# Fitting a helical minibinder to a Bacteroidales pyrophosphokinase

A methionine lies on a helix of the target, 2-amino-4-hydroxy-6-hydroxymethyldihydropteridine pyrophosphokinase from Bacteroidales, offering a flexible, greasy side chain to a partner. That helix and the loop after it formed the site for a 71-residue minibinder. All the structures and outcomes here came from prediction, and none was measured at the bench.

Target sequence: MKYYLNIGTNLGDRHSNLMRAIALLSAGTGGCQVSSIVQSRAWGFDSPHDFLNVGVALTTSKTARQVLDWIHGIEAQLGSPCHRDAAGHYIDRLVDIDIVYIEQDTATHGRHSRWQQVTIDEPGLTVPHPHLMERPFFLTPLRQLRPATFES

Starting binder: SPDKLREEFLKDLIKFMKNGKLPKKTFKGLLKVLESFSNSLDPNNPAEKKLMKIAKKYIKEFKKKLKKMKQ

In the starting model, the methionine, Met19, met both Phe16 from the binder's first helix and Leu30 from its second. The binder's Leu5 and Phe9 lay against the target's Ser36 and Val34, while its Thr26, Lys32 and Val33 covered the stretch from the target's Arg20 to Gly30. Each trial mutated the best binder so far, the current lead, and was judged against it.

## Trial 1: Phe9→Ser/Gly29→Trp

Phe9→Ser/Gly29→Trp was predicted to be a strongly affinity-reducing change, with no reliable pose. Serine removed the ring that had covered the target's Val34. Gly29, in the second helix, had come close enough to the target's Ser26 for a backbone hydrogen bond, so tryptophan probably had little room.

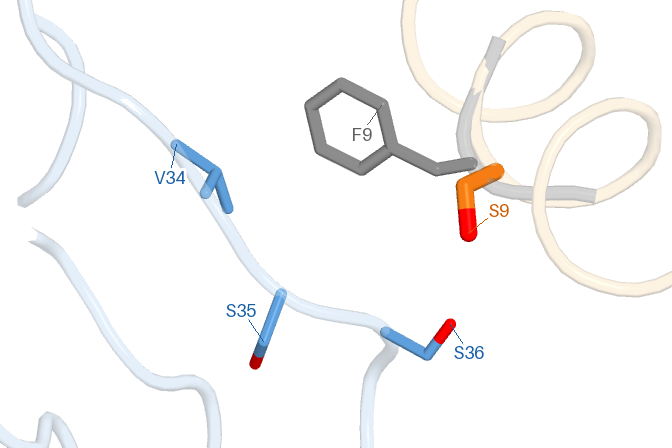
Phe9→Ser laid onto the earlier pose near Val34 and Ser36, with the old side chain gray, the new one orange and target residues blue. These views use one predicted model apiece and draw its polar contacts as dashes; the text goes by what most predictions agree on, which may be fewer bonds.

## Trial 2: Lys25→Glu/Leu30→Pro

The affinity of Lys25→Glu/Leu30→Pro was estimated to be far below the current lead's, and its placement was uncertain. Lys25 had only grazed the target, whereas Leu30 had rested on the target's Met19 and Ala23. Proline, short and lacking the amide hydrogen a helix needs, was the likelier culprit.

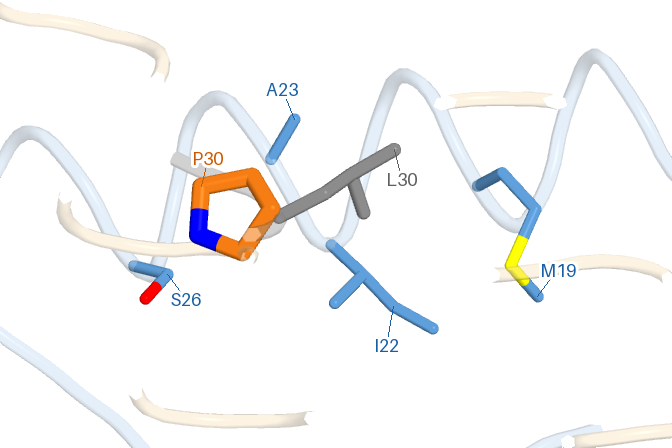
Leu30→Pro beside the target's Met19, Ile22 and Ala23.

## Trial 3: Asp12→Tyr/Leu30→Met

With Asp12→Tyr/Leu30→Met in place, the target was predicted to be engaged far better, and this became the current lead. Asp12 had hardly reached the target, but tyrosine lay against its His15 and Met19. Met30 settled on the target's Ile22 and Ala23.

The pose shifted, bringing the binder's Phe9 onto the target's Ile22 and Ile37 and its Leu13 onto Met19, while Leu5 left the target's Ser36 and Phe16 left Ser16. Fuller burial of nonpolar surface plausibly explained the gain, though neither mutation could be credited alone.

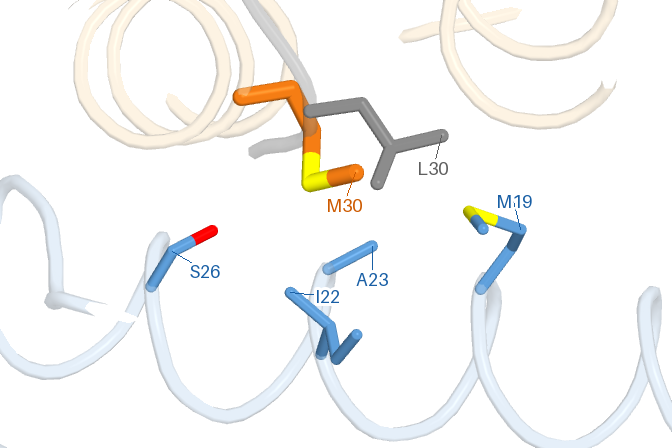
Leu30→Met among the target's Met19, Ile22, Ala23 and Ser26.

## Trial 4: Leu5→Met/Leu13→Pro/Phe16→Pro/Val33→Ala

Leu5→Met/Leu13→Pro/Phe16→Pro/Val33→Ala was expected to weaken binding severely, and no convincing complex emerged. Leu5 was peripheral, but the prolines replaced residues lying on the target's Met19 and probably disrupted the first helix. Alanine also shortened the side chain facing the target's Ile22 and Val34.

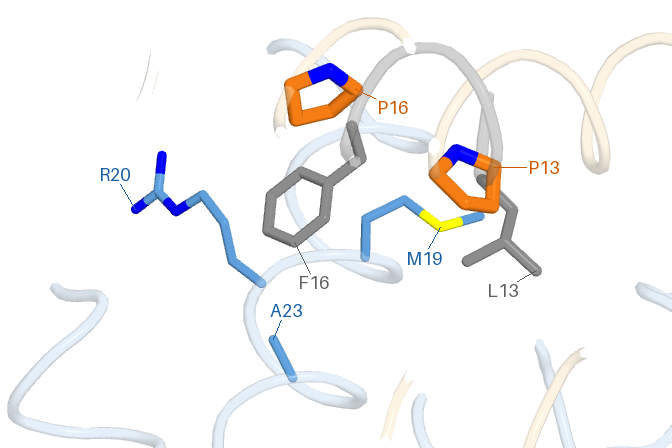
Leu13→Pro/Phe16→Pro laid onto the earlier pose by the target's Met19, Arg20 and Ala23.

## Trial 5: Phe9→Tyr/Tyr12→Phe

With Phe9→Tyr/Tyr12→Phe, predicted binding fell far below the current lead's, without a dependable pose. In effect, a hydroxyl moved between rings in the first helix. Position 9 gained one amid the target's Met19, Ile22, Val34 and Ile37, where burying it could be costly, and position 12 lost one beside the target's polar His15.

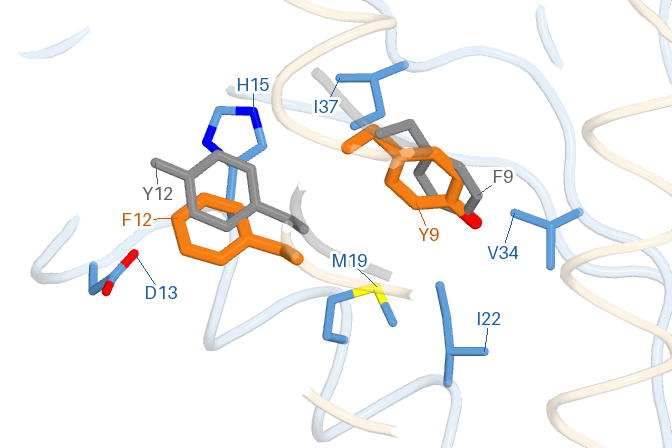
Phe9→Tyr/Tyr12→Phe near the target's His15, Met19, Ile22 and Val34.

## Trial 6: Leu5→Arg/Thr26→Met

Leu5→Arg/Thr26→Met was modelled as an affinity-enhancing change and was carried forward. Arg5 only brushed the target around Ser36 and Thr140, an edge that may suit a charged side chain. In the second helix, Thr26 had touched the target's Ala23, and the longer methionine reached Leu24.

The binder's Glu8 also gained a hydrogen bond to the target's His15 and a contact with Ile37, while Phe9 slipped off the target's Ile22. The benefit could not be pinned on either mutation.

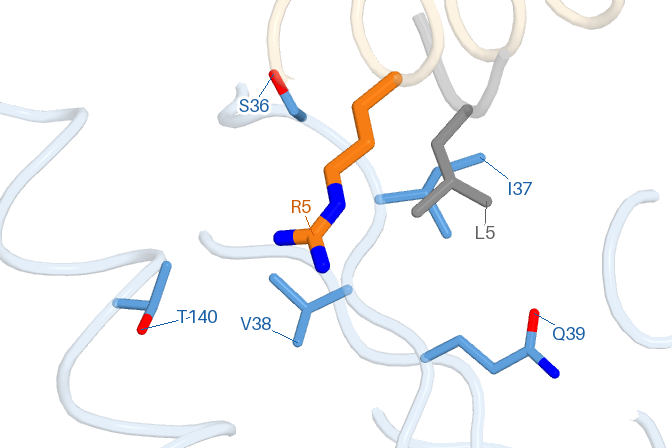
Leu5→Arg near the target's Ser36, Ile37, Val38 and Thr140.

## Trial 7: Arg6→Tyr/Glu8→His/Phe16→Met/Met26→Tyr

The estimated affinity of Arg6→Tyr/Glu8→His/Phe16→Met/Met26→Tyr was much lower than the current lead's, with no trustworthy pose. Arg6 had made little contact, but the other mutations replaced the carboxylate bonded to the target's His15, the ring spanning its Met19, Arg20 and Ala23, and the flexible chain on its Leu24. Any of these could have mattered.

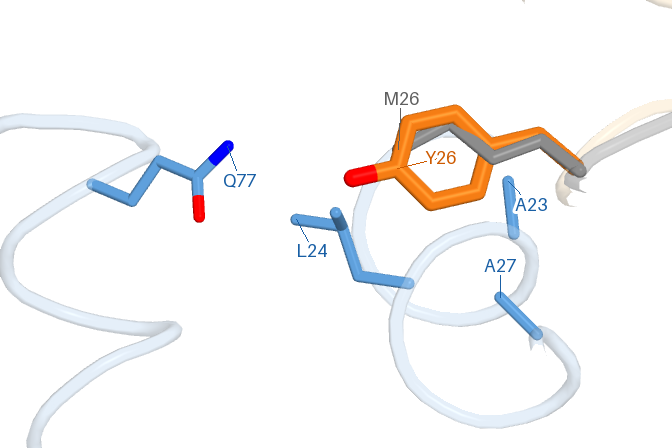
Met26→Tyr laid onto the earlier pose by the target's Ala23, Leu24 and Ala27.

## Trial 8: Arg6→Ile/Phe16→Ala/Lys25→Arg/Met26→Phe

With Arg6→Ile/Phe16→Ala/Lys25→Arg/Met26→Phe, modelled engagement was far worse, and the binder found no clear position. Arginine kept the charge over the target's Ala27, but alanine stripped away the ring covering its Met19, Arg20 and Ala23. A rigid ring at position 26 may also have fitted the target's Leu24 poorly.

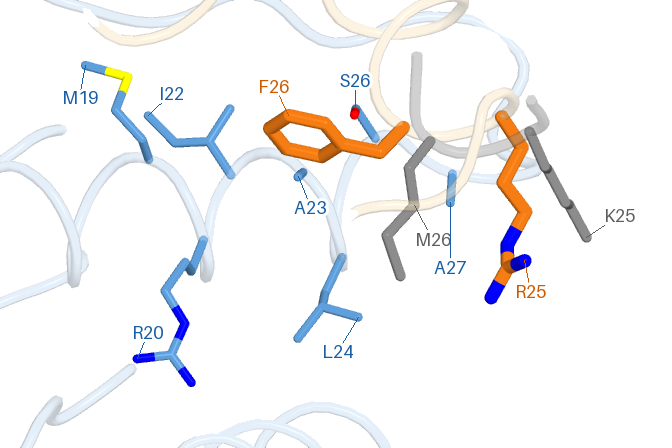
Lys25→Arg/Met26→Phe laid onto the earlier pose near the target's Ala23, Leu24 and Ala27.

## Trial 9: Tyr12→Phe/Phe16→Leu

Tyr12→Phe/Phe16→Leu was expected to weaken binding greatly, and the pose was unresolved. Both mutations were conservative, yet one removed the hydroxyl near the target's His15 and the other the flat face across its Met19, Arg20 and Ala23. Hydrophobicity alone was apparently insufficient.

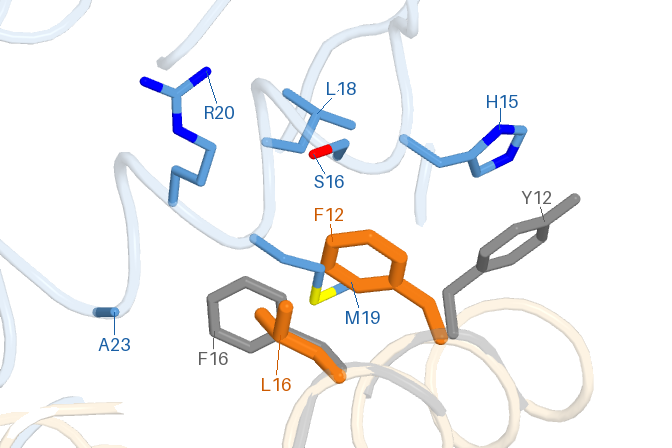
Tyr12→Phe/Phe16→Leu laid onto the earlier pose by the target's His15, Met19 and Arg20.

## Trial 10: Leu13→Ala/Ser36→Asp

For Leu13→Ala/Ser36→Asp, binding was expected to decrease relative to the current lead. Alanine scarcely touched the target's Met19, where leucine had packed. Asp36, in the binder's second helix, only skimmed the target's Cys32 and Gln33, as serine had, so it added charge without an evident partner. A new contact between the binder's Arg5 and the target's Ser36 apparently did not compensate.

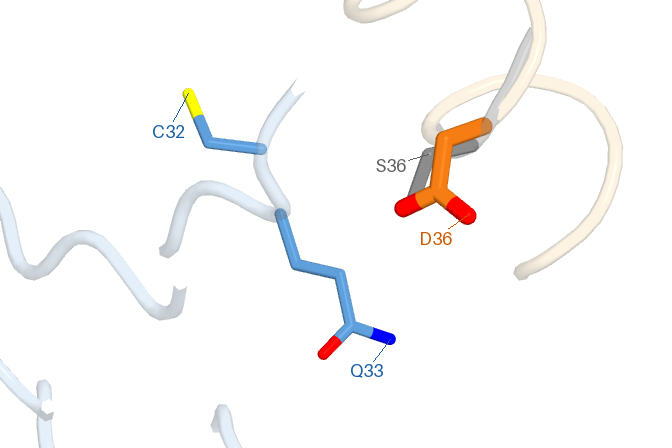
Ser36→Asp opposite the target's Cys32 and Gln33.

## Trial 11: Tyr12→Phe/Phe16→Trp

Tyr12→Phe/Phe16→Trp was computed to reduce affinity sharply, leaving no credible pose. Tryptophan kept an aromatic face for the target's Met19, Arg20 and Ala23 but may have been too bulky. As in trial 9, the missing hydroxyl near the target's His15 was an equally possible cause.

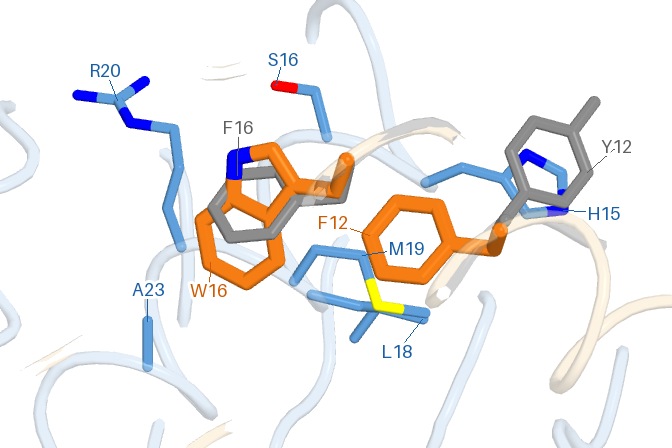
Tyr12→Phe/Phe16→Trp laid onto the earlier pose by the target's His15, Met19 and Ala23.

## Trial 12: Arg6→Tyr/Phe9→Tyr/Leu13→Phe/Lys32→Asp

The affinity of Arg6→Tyr/Phe9→Tyr/Leu13→Phe/Lys32→Asp was estimated to be far lower, and its docking was uncertain. Arg6 and Lys32 had little hold on the target in the current lead. Suspicion therefore fell on the hydroxyl at position 9, facing the target's Met19 and Val34, and on possible crowding of Met19 by the new ring at 13.

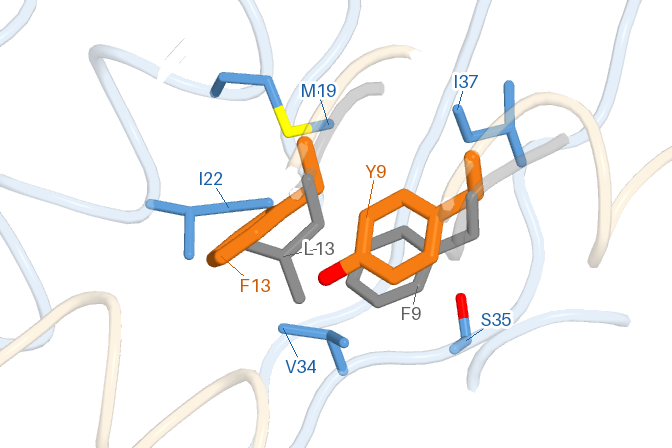
Phe9→Tyr/Leu13→Phe near the target's Met19, Ile22 and Val34.

## Trial 13: Glu8→Asp/Phe16→Lys

With Glu8→Asp/Phe16→Lys, the target was predicted to be held far less well, in no settled orientation. The shorter aspartate may not have reached the target's His15. Lysine replaced the ring on the target's Met19 and would have brought a positive charge close to its Arg20.

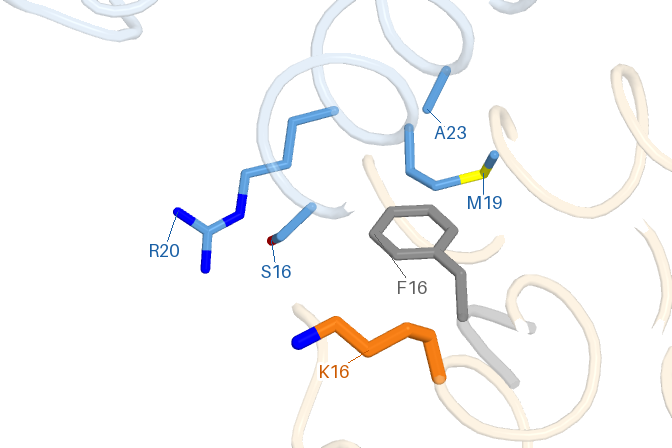
Phe16→Lys facing the target's Met19, Arg20 and Ala23.

## Trial 14: Leu13→Gln/Phe16→Tyr/Lys25→Pro/Val33→Ala

Leu13→Gln/Phe16→Tyr/Lys25→Pro/Val33→Ala was expected to impair binding badly, and no firm pose was found. It put polar groups against the target's Met19, introduced proline into the second helix and trimmed the valine lying on the target's Ile22, Cys32 and Val34. With so much disturbed, it said little about tyrosine at 16.

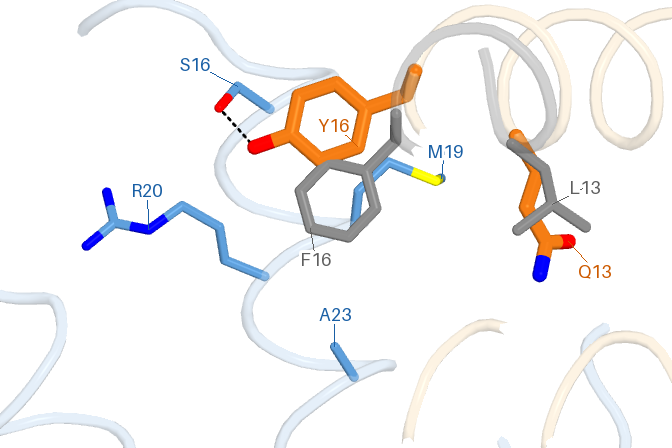
Leu13→Gln/Phe16→Tyr beside the target's Ser16, Met19 and Arg20.

## Trial 15: Phe16→Val/Met30→Leu

With Phe16→Val/Met30→Leu, predicted binding dropped far below the current lead's. Valine touched the target's Ser16 and Met19 but no longer covered Arg20 or Ala23. The binder's Leu22 and Met26 moved onto that arginine, and its Glu8 lost the target's His15 and Ile37. Leu30 kept methionine's contacts with the target's Ile22 and Ala23 and added Met19, so the missing ring seemed the likelier cause.

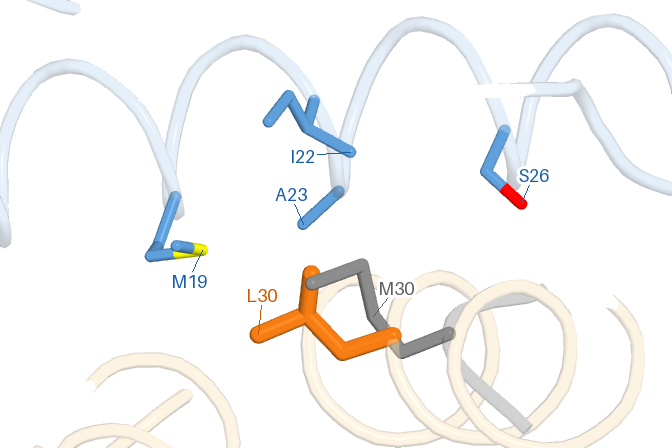
Met30→Leu among the target's Met19, Ile22 and Ala23.

## Trial 16: Arg6→Lys/Leu13→Ile/Ser36→Val/Ser40→Asn

Arg6→Lys/Leu13→Ile/Ser36→Val/Ser40→Asn was predicted to enhance affinity and became the current lead. The binder's Val36 packed against the target's Cys32 and Gln33, which serine had only skimmed, and Asn40 just reached Gln33. Lys6 made no lasting contact.

The binder's Tyr12 now hydrogen-bonded to the target's His15 as Glu8 let go, and its Lys25 and Met26 gained the target's Leu24 and Arg20, respectively. Nonpolar packing on the loop was a plausible contributor, though untested alone. Ile13 only grazed the target's Met19, so losing that contact need not have explained trial 10.

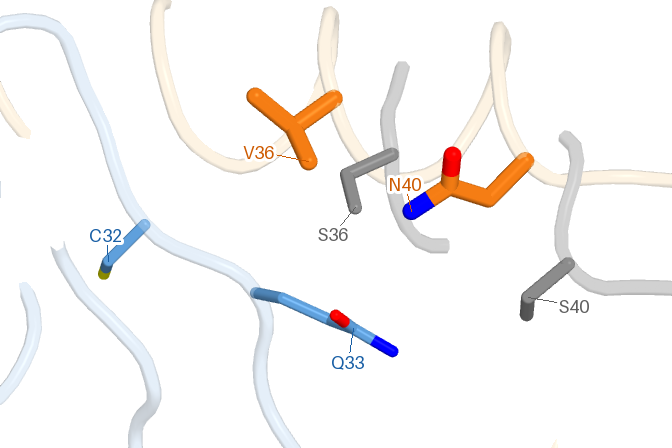
Ser36→Val/Ser40→Asn opposite the target's Cys32 and Gln33.

## Trial 17: Phe9→Met/Gly20→His

The affinity of Phe9→Met/Gly20→His was estimated to be much lower than the current lead's. Methionine retained the target's Val34 but lost Met19, which the ring had also covered. Histidine, replacing a binder loop glycine with no stable contact, lightly touched the target's Ser16 and Arg20. It may have strained the turn, since the binder's Phe16 and Lys25 also lost the target's Ala23 and Leu24, respectively.

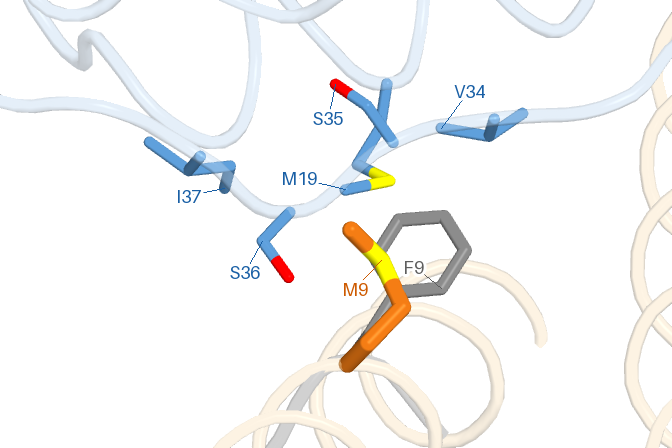
Phe9→Met near the target's Met19, Val34 and Ile37.

## Trial 18: Arg5→Gln/Tyr12→Phe/Met30→Pro/Lys32→Arg

With Arg5→Gln/Tyr12→Phe/Met30→Pro/Lys32→Arg, modelled engagement was far poorer, and the pose shifted. Phe12 still lay on the target's His15 but could not hydrogen-bond to it. Pro30 kept the target's Ala23 but lost Met19 and Ile22, and the binder's Phe9 left the target's Met19 and Val34 for His15 and Ile37.

Gln5 bonded to the target's Asp46, where Arg5 had by now engaged Ser36, and position 32 exchanged the target's Thr29 backbone for that of Cys32. These new bonds apparently could not offset the disturbed core.

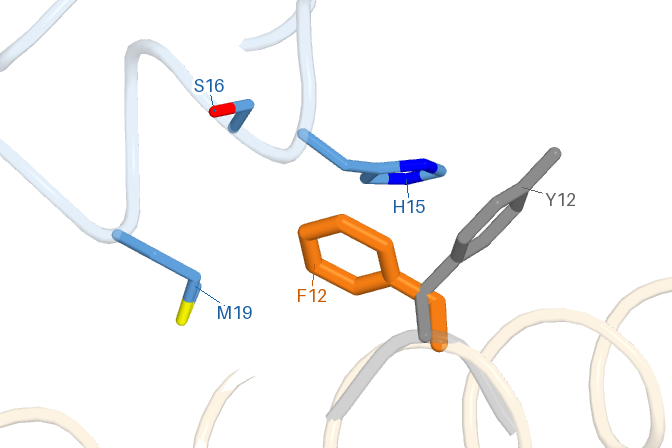
Tyr12→Phe by the target's His15, Ser16 and Met19, with the old binder laid onto the new pose.

## The overall best design

The best design came from trial 16 and retained the mutations of trials 3 and 6. Its interface was confidently modelled, and its predicted binding was far better than the starting binder's.

Final binder: SPDKRKEEFLKYIIKFMKNGKLPKKMFKGMLKVLEVFSNNLDPNNPAEKKLMKIAKKYIKEFKKKLKKMKQ

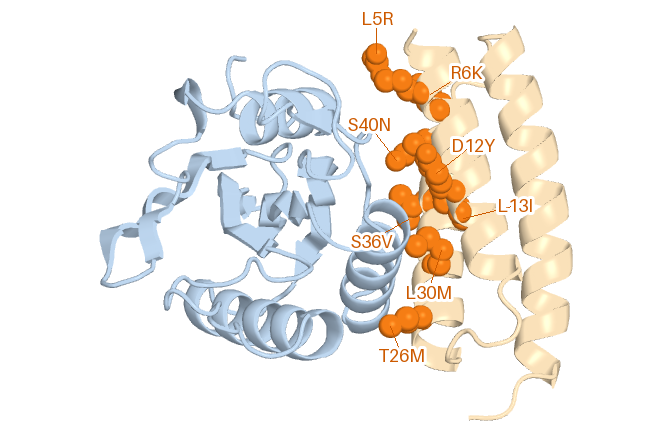
The whole final complex, with the target pale blue, the binder pale orange and side chains that differ from the start as orange spheres.

## What this target wants

The predictions favored a hydrophobic collar around the target's Met19, built from the binder's Phe9, Tyr12, Phe16 and Met30. Phenylalanine at 9 bridged to the target's Val34, and at 16 it stretched across Arg20 and Ala23. Tyrosine at 12 supplied both a ring and a hydrogen bond to the target's His15. Every variant replacing one of these rings fared far worse in the predictions, although each carried other mutations too.

Along the second helix, the models favored flexible methionines at 26 and 30 against the target's helix, and valines at 33 and 36 against its Ile22 and its Cys32–Gln33 segment. Glycine at 29 allowed a close backbone bond to the target's Ser26. Long basic side chains suited the rim, with Arg5 bonding to the target's Ser36, Lys25 lying on its Leu24 and Ala27, and Lys32 bonding to its Thr29 backbone.

The predictions argued against prolines in these helices, resizing the central rings, bulk in place of the binder's Gly20 or Gly29, and new polar or charged groups at positions 9 and 16.